Side-chain changes in a minibinder against RsbS

The target is the bacterial RsbT antagonist protein RsbS: MTSGPRLFSILRQGSILIASIHTALDDSQLERFREDLIDRIGRDRAKGVIIDVAALDVVDSFATRTLRGIAEMARLRGAQTVVVGIQPDVAFVIVQLGMDTGSLVTALDLEEGLTHLAATAGASIGPAR

The starting design is a 63-residue minibinder: PPLTREEFEKKAKEKLDEAYKFLDDNADSLFEGDSPEEIEEKKKSAYKILYYGFKNYLKKYDQ

This is the structural model for those sequences.
């Protein structure tokens, strides 16, 4: 029996989840990724989520909309999502789809994504309520 | 033979320039219904995403 496929991983670092997609996912695998990540956000009470897509050379409209949907669901649970590692063909598909690119929070890579989340967390700190 | 760093960067830049041209040529259609101000904001965000693609592509050569 082979070990389970390493299609994606979700690692926790403090209040941040780092979700890495290691290879192209078909529609059912992408739905599994969404379900697993959303469940982890809730259980771990994540405040930030990084989705690292550096291993993807291409995406389609379903994958792109799924990533946006994850970001929205995370936001409703109090977590900000940052997509990092966008490759050129992925970037082009996002633009080609005419999506609201102003609403998609992105950063260059993992380091920049973590910096972004750290800055946002500082900005959101206020009186305890 | 494998590309030099300069040749690799030149190919990456050509790809980015093609993507920029597509965006410039198609922004009004892609963002139909938005105000001129909204279109400019979306274009700026799209340029940023495309530039990240270019930068991440170059990083692959170095790795």
């Amino acid at each position: 029996m082979t070990s389970g496929p390493r299609l994606f991983s979700i690692l926790r670092q403090g209040s941040i989840l780092i979700a890495s997609i290691h290879t192209a996912l078909d529609d059912s695998q992408l739905e599994r990724f969404r379900e697993d990540l959303i469940d982890r956000i809730g259980r771990d009470r994540a405040k930030g989520v990084i989705i690292d897509v550096a291993a993807l050379d291409v995406v389609d409209s379903f994958a792109t909309r799924t990533l946006r949907g994850i970001a929205e669901m995370a936001r409703l649970r109090g977590a900000q999502t940052v997509v990092v590692g966008i490759q050129p063909d992925v970037a082009f598909v996002i633009v080609q789809l005419g999506m609201d690119t102003g609403s998609l929070v992105t950063a260059l890579d993992l380091e920049e994504g973590l910096t972004h989340l750290a800055a946002t967390a500082g900005a959101s700190i206020g009186p305890a309520r | 033979p494998p590309l030099t760093r300069e040749e690799f960067e030149k190919k990456a830049k050509e790809k980015l320039d093609e993507a920029y041209k597509f965006l410039d040529d198609n922004a009004d259609s892609l963002f139909e219904g938005d105000s001129p101000e909204e279109i400019e904001e979306k274009k700026k965000s799209a340029y940023k995403i495309l530039y990240y693609g270019f930068k991440n592509y170059l990083k692959k050569y170095d790795q």

All structures and binding changes described here are computed predictions, not measurements.

The binder meets the target with two helices. On helix 1, A19, F22, L23, L30 and F31 cover the target's F92, V95, Q96 and G98, while K15 pairs with its D89. Helix 2 rests against the target helix bearing A91 and V95 and the loops around I86 and L108, and ends in salt bridges to the target's D109 and D57. Each variant is built on and compared with the best design so far, called the template.

Variant 1. Y57->M replaces a helix 2 tyrosine that rests on the target's P88. The change is predicted to render the binder far less potent at binding, and the template stays. Methionine still touches P88, so the contacts do not explain the loss.

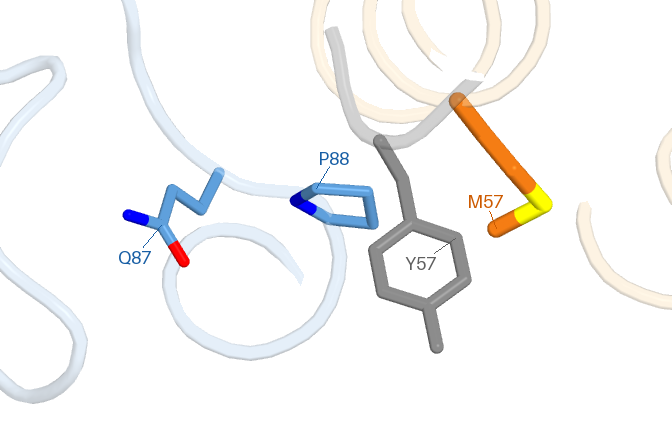
Y57->M beside target Q87 and P88, with the old side chain in gray, the new one in orange and target residues in blue. Here and below, any dashes link polar atoms that lie close in one sampled model; the text goes by what most predictions agree on, which may be fewer bonds.

Variant 2. A19->I, L50->F and Y57->L alter residues that touch, respectively, the target's F92, its A91/F92/V95 patch and its P88. Modelling suggests much poorer binding, so the set is dropped. No reliable placement of the binder emerges. Enlarging two side chains that face F92 may crowd the interface, though position 57 could also contribute.

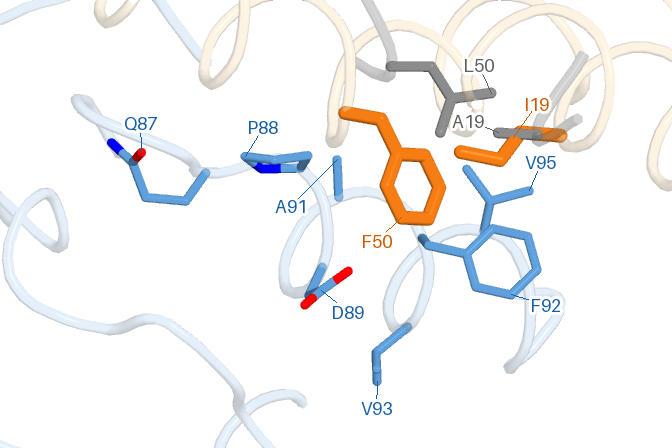
L50->F and A19->I near target A91, F92 and V95, with the variant laid onto the template's pose.

Variant 3. N56->V replaces a helix 2 asparagine that lies against target G85 and I86 and hydrogen-bonds to the backbone of I86 and L108. It produces looser predicted binding than the template and is not kept. Valine touches G85, I86, Q87 and L108, while binder I49 loses I86. This small side chain cannot hydrogen-bond and probably adds too little packing to compensate.

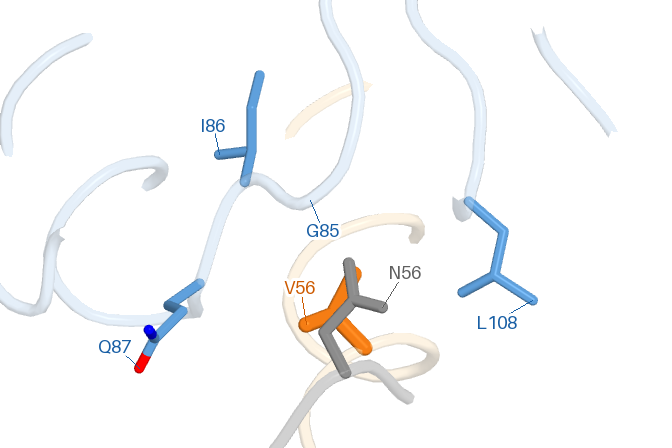
N56->V among target G85, I86, Q87 and L108.

Variant 4. F22->W enlarges a helix 1 aromatic that sits against target F92 and Q96. The computed consequence is that binding improves, and W22 enters the template. Tryptophan keeps the same partners, and its broader ring may cover them more fully. The gain comes even though binder K15 loses its salt bridge to target D89.

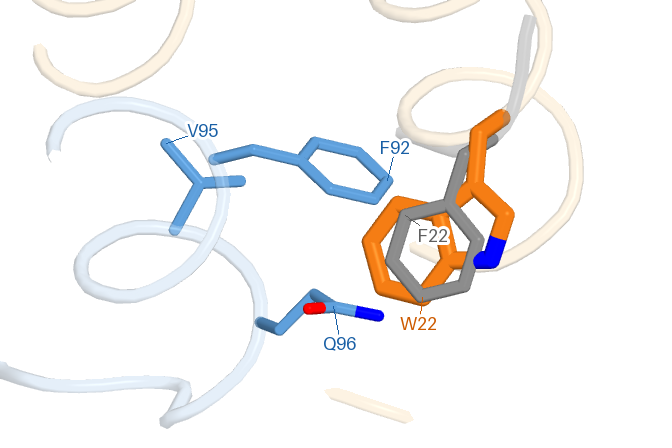
F22->W beside target F92, V95 and Q96.

Variant 5. L30->D, Y52->G and K59->R change a helix 1 contact with target G98, a helix 2 contact with T106, A107 and L108, and the salt bridge to D109. Binding is expected to decrease sharply, and none is kept. R59 retains the bridge and reaches L108, but D30 has no stable partner, G52 only grazes I86 and L108, and binder F31 shifts from G98 to M99. Lost nonpolar coverage is a plausible cause.

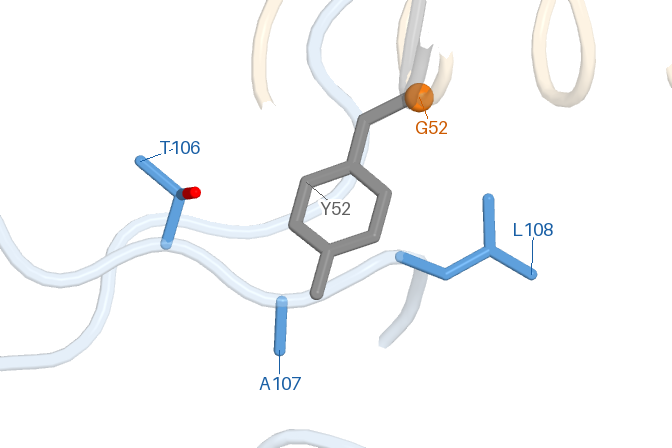
Y52->G beside target T106, A107 and L108.

Variant 6. I49->Q, Y57->H and K60->R all fall on helix 2. I49 touches target I86, A91, T101 and T106, Y57 touches P88, and K60 pairs with target D57. The variant is predicted to bind far worse than the template and is discarded. None of the new residues holds a lasting contact, and binder Y52 loses T106, although K15 regains D89. A polar amide may suit the largely nonpolar site of I49 poorly, but its effect is not isolated.

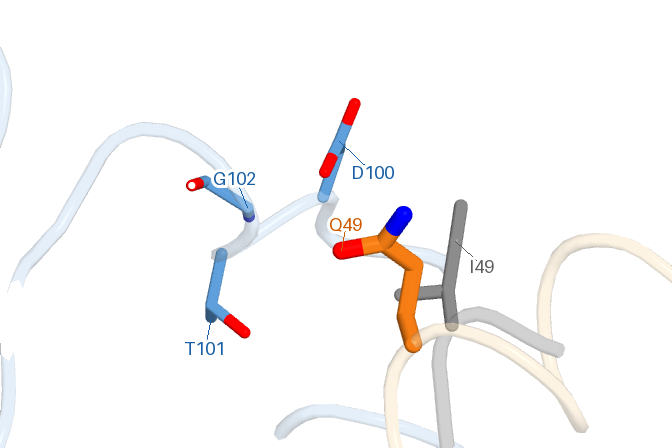
I49->Q near target D100, T101 and G102, with the old binder laid onto the new pose.

Variant 7. P1->S changes a loop residue with no regular target partner, F31->Y a contact with target G98, and Y52->I a contact with T106, A107 and L108. Together they are predicted to make the binder more potent at binding, and all three join the template. S1 stays free, while Y31 and I52 keep their predecessors' partners. The contacts reveal neither the reason nor which change matters.

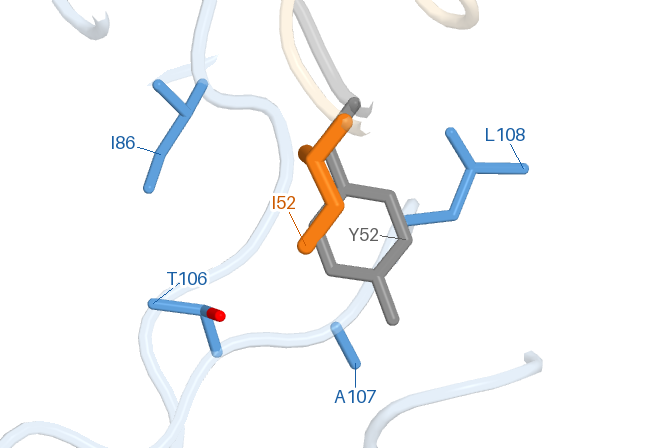
Y52->I beside target I86, T106, A107 and L108.

Variant 8. Y51->E, K55->R and Y57->Q lie on helix 2, where Y51 has no stable target contact, K55 brushes target L108 and Y57 rests on P88. The prediction suggests better binding, and all three are carried forward. R55 lies against L108 and forms a salt bridge with E112, Q57 keeps P88, and E51 stays off the target. Binder K15 also regains D89. Arginine's reach may help, although the credit belongs to the set.

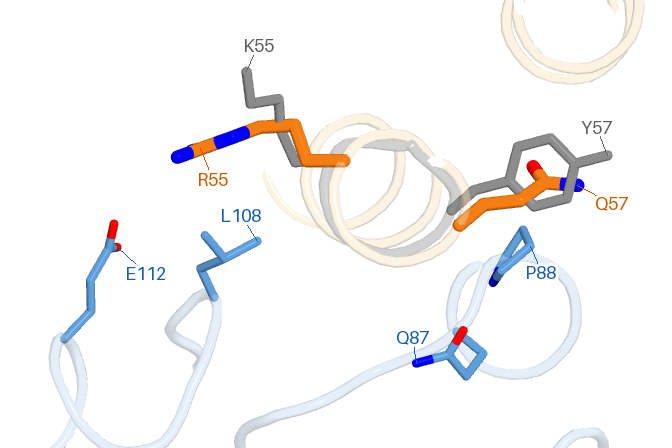
K55->R and Y57->Q with target Q87, P88, L108 and E112.

Variant 9. S45->W puts a large ring on helix 2 where serine only skims target T101. It produces roughly equivalent predicted binding, so the template keeps serine. Tryptophan reaches target I94, M99, T101 and L104 and hydrogen-bonds to the L104 backbone. Why this brings no gain is unclear, but it shows that added contact need not improve a design.

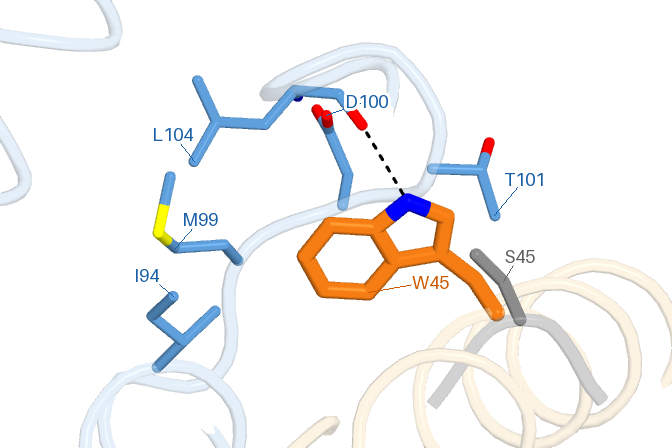
S45->W among target I94, M99, T101 and L104.

Variant 10. K15->Q, Y31->Q and I52->L alter the salt bridge to target D89, the contact with G98 and the contact with T106 and A107. In the model, binding worsens, and the template stands. Neither glutamine engages the target steadily, and binder L30 moves from G98 to M99. L52 keeps the old partners and adds L108. The lost helix 1 contacts may be responsible, though leucine's different shape could matter too.

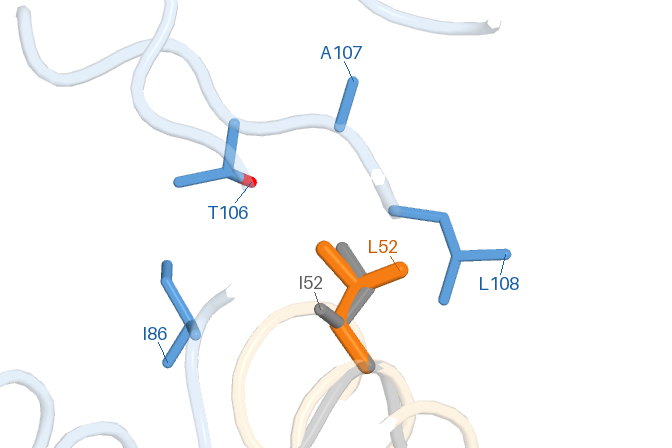
I52->L beside target I86, T106, A107 and L108.

Variant 11. L50->S, I52->L and N56->S run along helix 2. L50 covers target A91, F92 and V95, I52 meets T106 and A107, and N56 bonds to the I86 and L108 backbone. Binding is expected to fall steeply, so the set is rejected. Both serines make only glancing contact, the hydrogen bonds vanish and binder A19 loses F92. L52 adds L108 and binder K15 reaches P88, but these gains probably cannot offset the thinner packing.

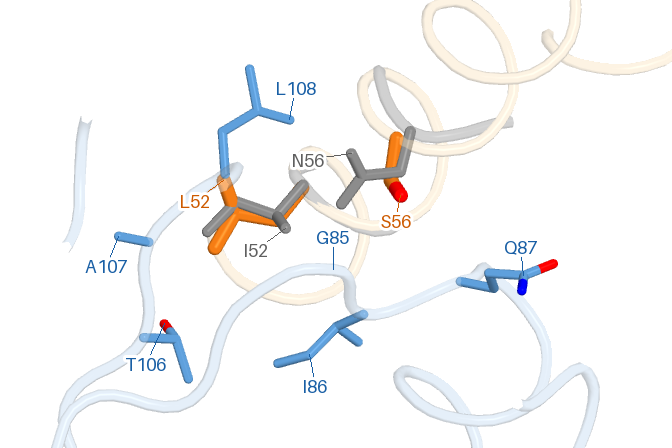
N56->S and I52->L with target G85, I86, T106 and L108.

Variant 12. W22->L, S45->I and I49->W replace the ring on target F92 and Q96, the serine skimming T101 and the isoleucine on A91 and T106. Relative to the template, which stays, this variant is predicted to bind much worse. L22 disengages and I45 scarcely meets T101, while W49 contacts I86, I94, T101, L104 and T106. Binder L23 gains V95 and K42 pairs with D100, but N56 loses its packing against I86 and K60 its salt bridge. Moving bulk from one helix to the other may shift how the binder sits.

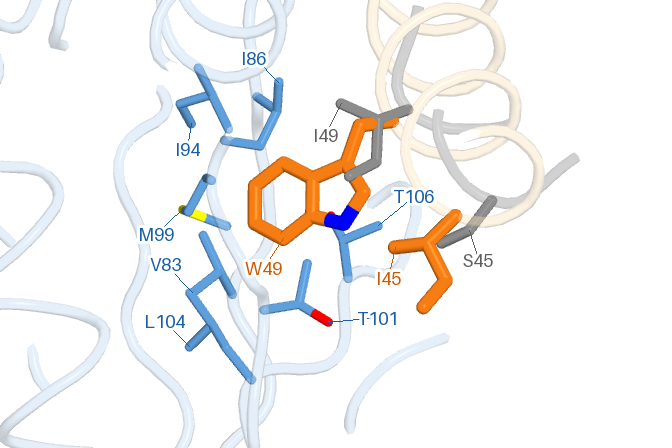
I49->W and S45->I among target I86, I94, T101, L104 and T106.

Variant 13. K15->A replaces the partner of target D89, while D28->L on helix 1 and Y47->R on helix 2 change residues without stable target contacts. The binder is predicted to remain about equally potent at binding, and the changes are not adopted. None of the new side chains engages the target, which suggests that the D89 salt bridge contributes little.

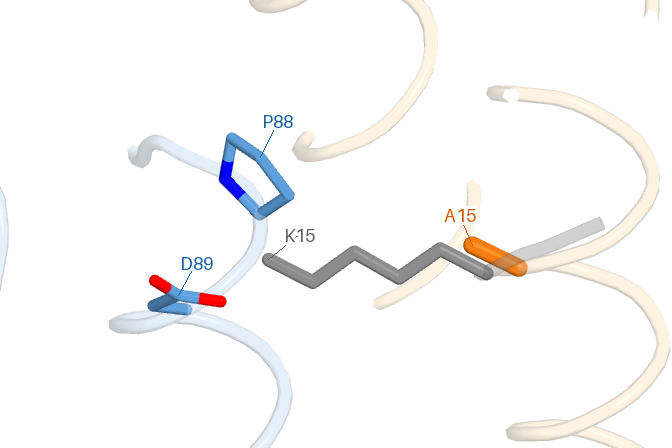
K15->A beside target P88 and D89.

Variant 14. N56->F replaces the asparagine that touches target G85, I86 and L108 and bonds to the backbone there. Modelling suggests essentially unchanged binding, and N56 stays. Phenylalanine spreads over target A54, G85, I86, Q87 and L108, while binder K60 loses its salt bridge. Unlike valine, the ring may bury enough surface to make up for the missing hydrogen bonds.

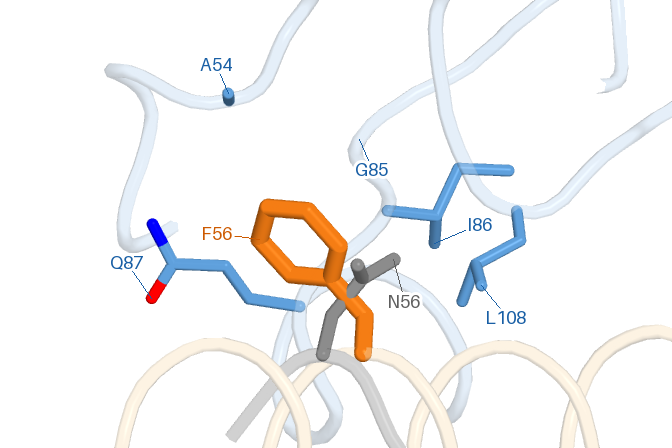
N56->F among target A54, G85, I86, Q87 and L108.

Variant 15. R55->V replaces the arginine that lies on target L108 and pairs with E112. It gives about equivalent computed binding, so the template retains R55. Valine keeps L108 without the salt bridge, and binder N56 loses its packing against I86. The E112 pairing therefore looks dispensable, a caution against crediting it for the gain in variant 8.

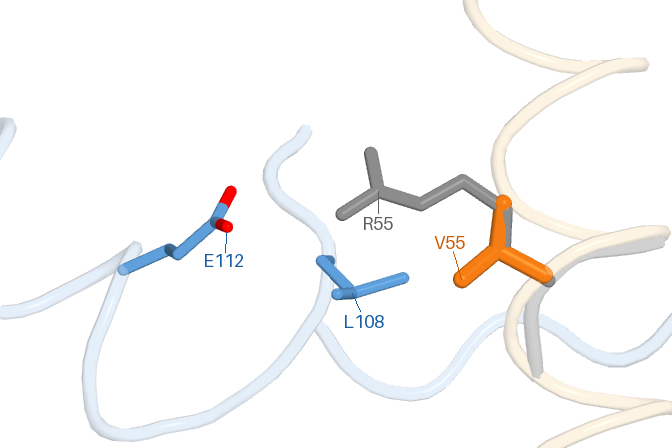
R55->V beside target L108 and E112.

Variant 16. S45->T, L50->V and Q57->N change the light contact with target T101, the cover over A91, F92 and V95, and the contact with P88. Predicted binding worsens, and the set is left behind. T45 settles against T101, N57 keeps P88 and binder K15 also reaches it. V50, however, loses F92 and only grazes A91 and V95. As with serine, a shorter residue 50 may underfill this patch, though neither variant tests that alone.

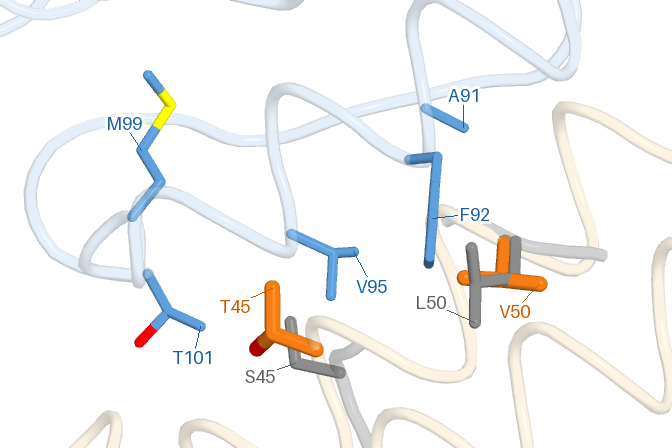
L50->V and S45->T with target A91, F92, V95 and T101.

Variant 17. I49->R, G53->K and R55->I all sit on helix 2. I49 touches target A91 and T106, G53 lightly meets I86, Q87, P88 and A91, and R55 engages L108 and E112. Binding is expected to decrease greatly, and the template is unchanged. The binder has no dependable position on the target. Long, charged side chains at 49 and 53 may be hard to bury.

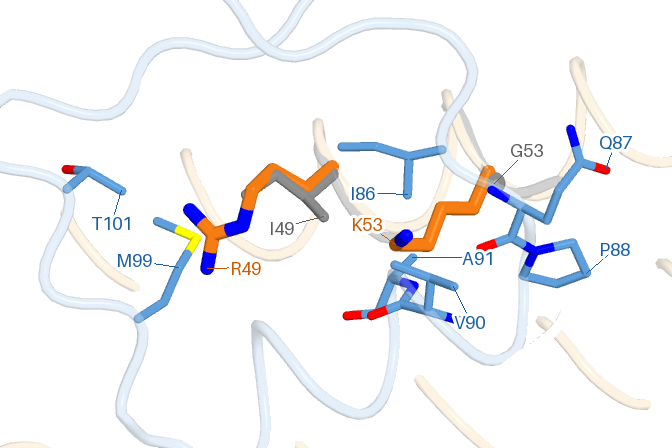
I49->R and G53->K near target I86, P88, A91 and T101, with the variant laid onto the template's pose.

Variant 18. G53->L alone adds a side chain where glycine brushes target I86, Q87, P88 and A91. The variant is predicted to bind far worse than the template, so glycine stays. Again no trustworthy bound arrangement appears. Helix 2 probably passes too close to the target here to admit leucine, which would also fit the result with lysine.

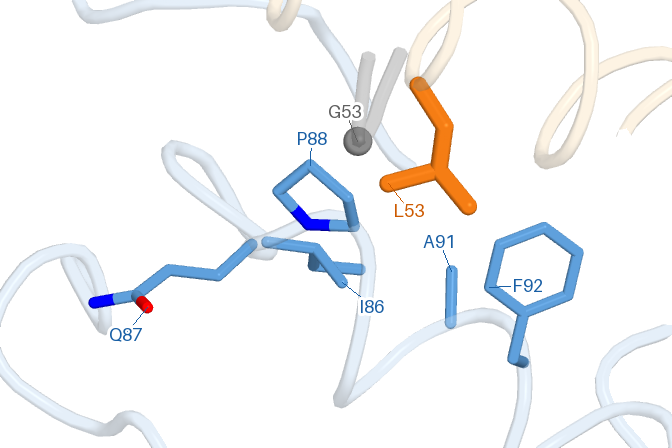
G53->L among target I86, Q87, P88, A91 and F92.

The best design overall is variant 8: SPLTREEFEKKAKEKLDEAYKWLDDNADSLYEGDSPEEIEEKKKSAYKILEIGFRNQLKKYDQ

It carries P1->S, F22->W, F31->Y, Y51->E, Y52->I, K55->R and Y57->Q. Its interface is modelled with confidence, and it is predicted to bind far better than the starting design.

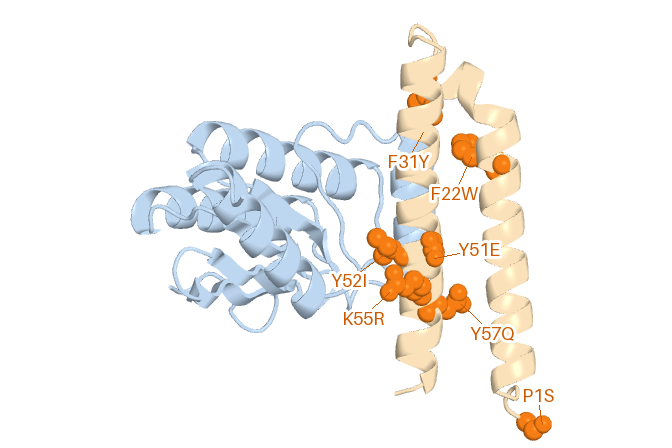
The final complex, with the target in pale blue, the binder in pale orange and side chains that differ from the start as orange spheres.

Against RsbS, the predictions favor well-fitted nonpolar cover over the target's A91, F92 and V95 and its T106 to L108 loop. On the binder, that means tryptophan at 22, the only improvement traced to a single change. Evidence from combined changes also supports isoleucine at 49 and 52, leucine at 50, and L30 with an aromatic residue 31 over target G98. Position 53 is best left as glycine. Position 56 accepts either asparagine, which bonds to the target backbone, or the broad ring of phenylalanine.

Position 57, over target P88, carries glutamine in the best design but fares badly with methionine, for reasons the contacts leave open. The salt bridges to target D89 and E112 appear optional, while those from binder K59 and K60 are never changed alone. The predictions argue against bulk at 53, a small side chain at 56 and, less certainly, shrinking 22, 50 or 52 or placing a polar or oversized residue at 49.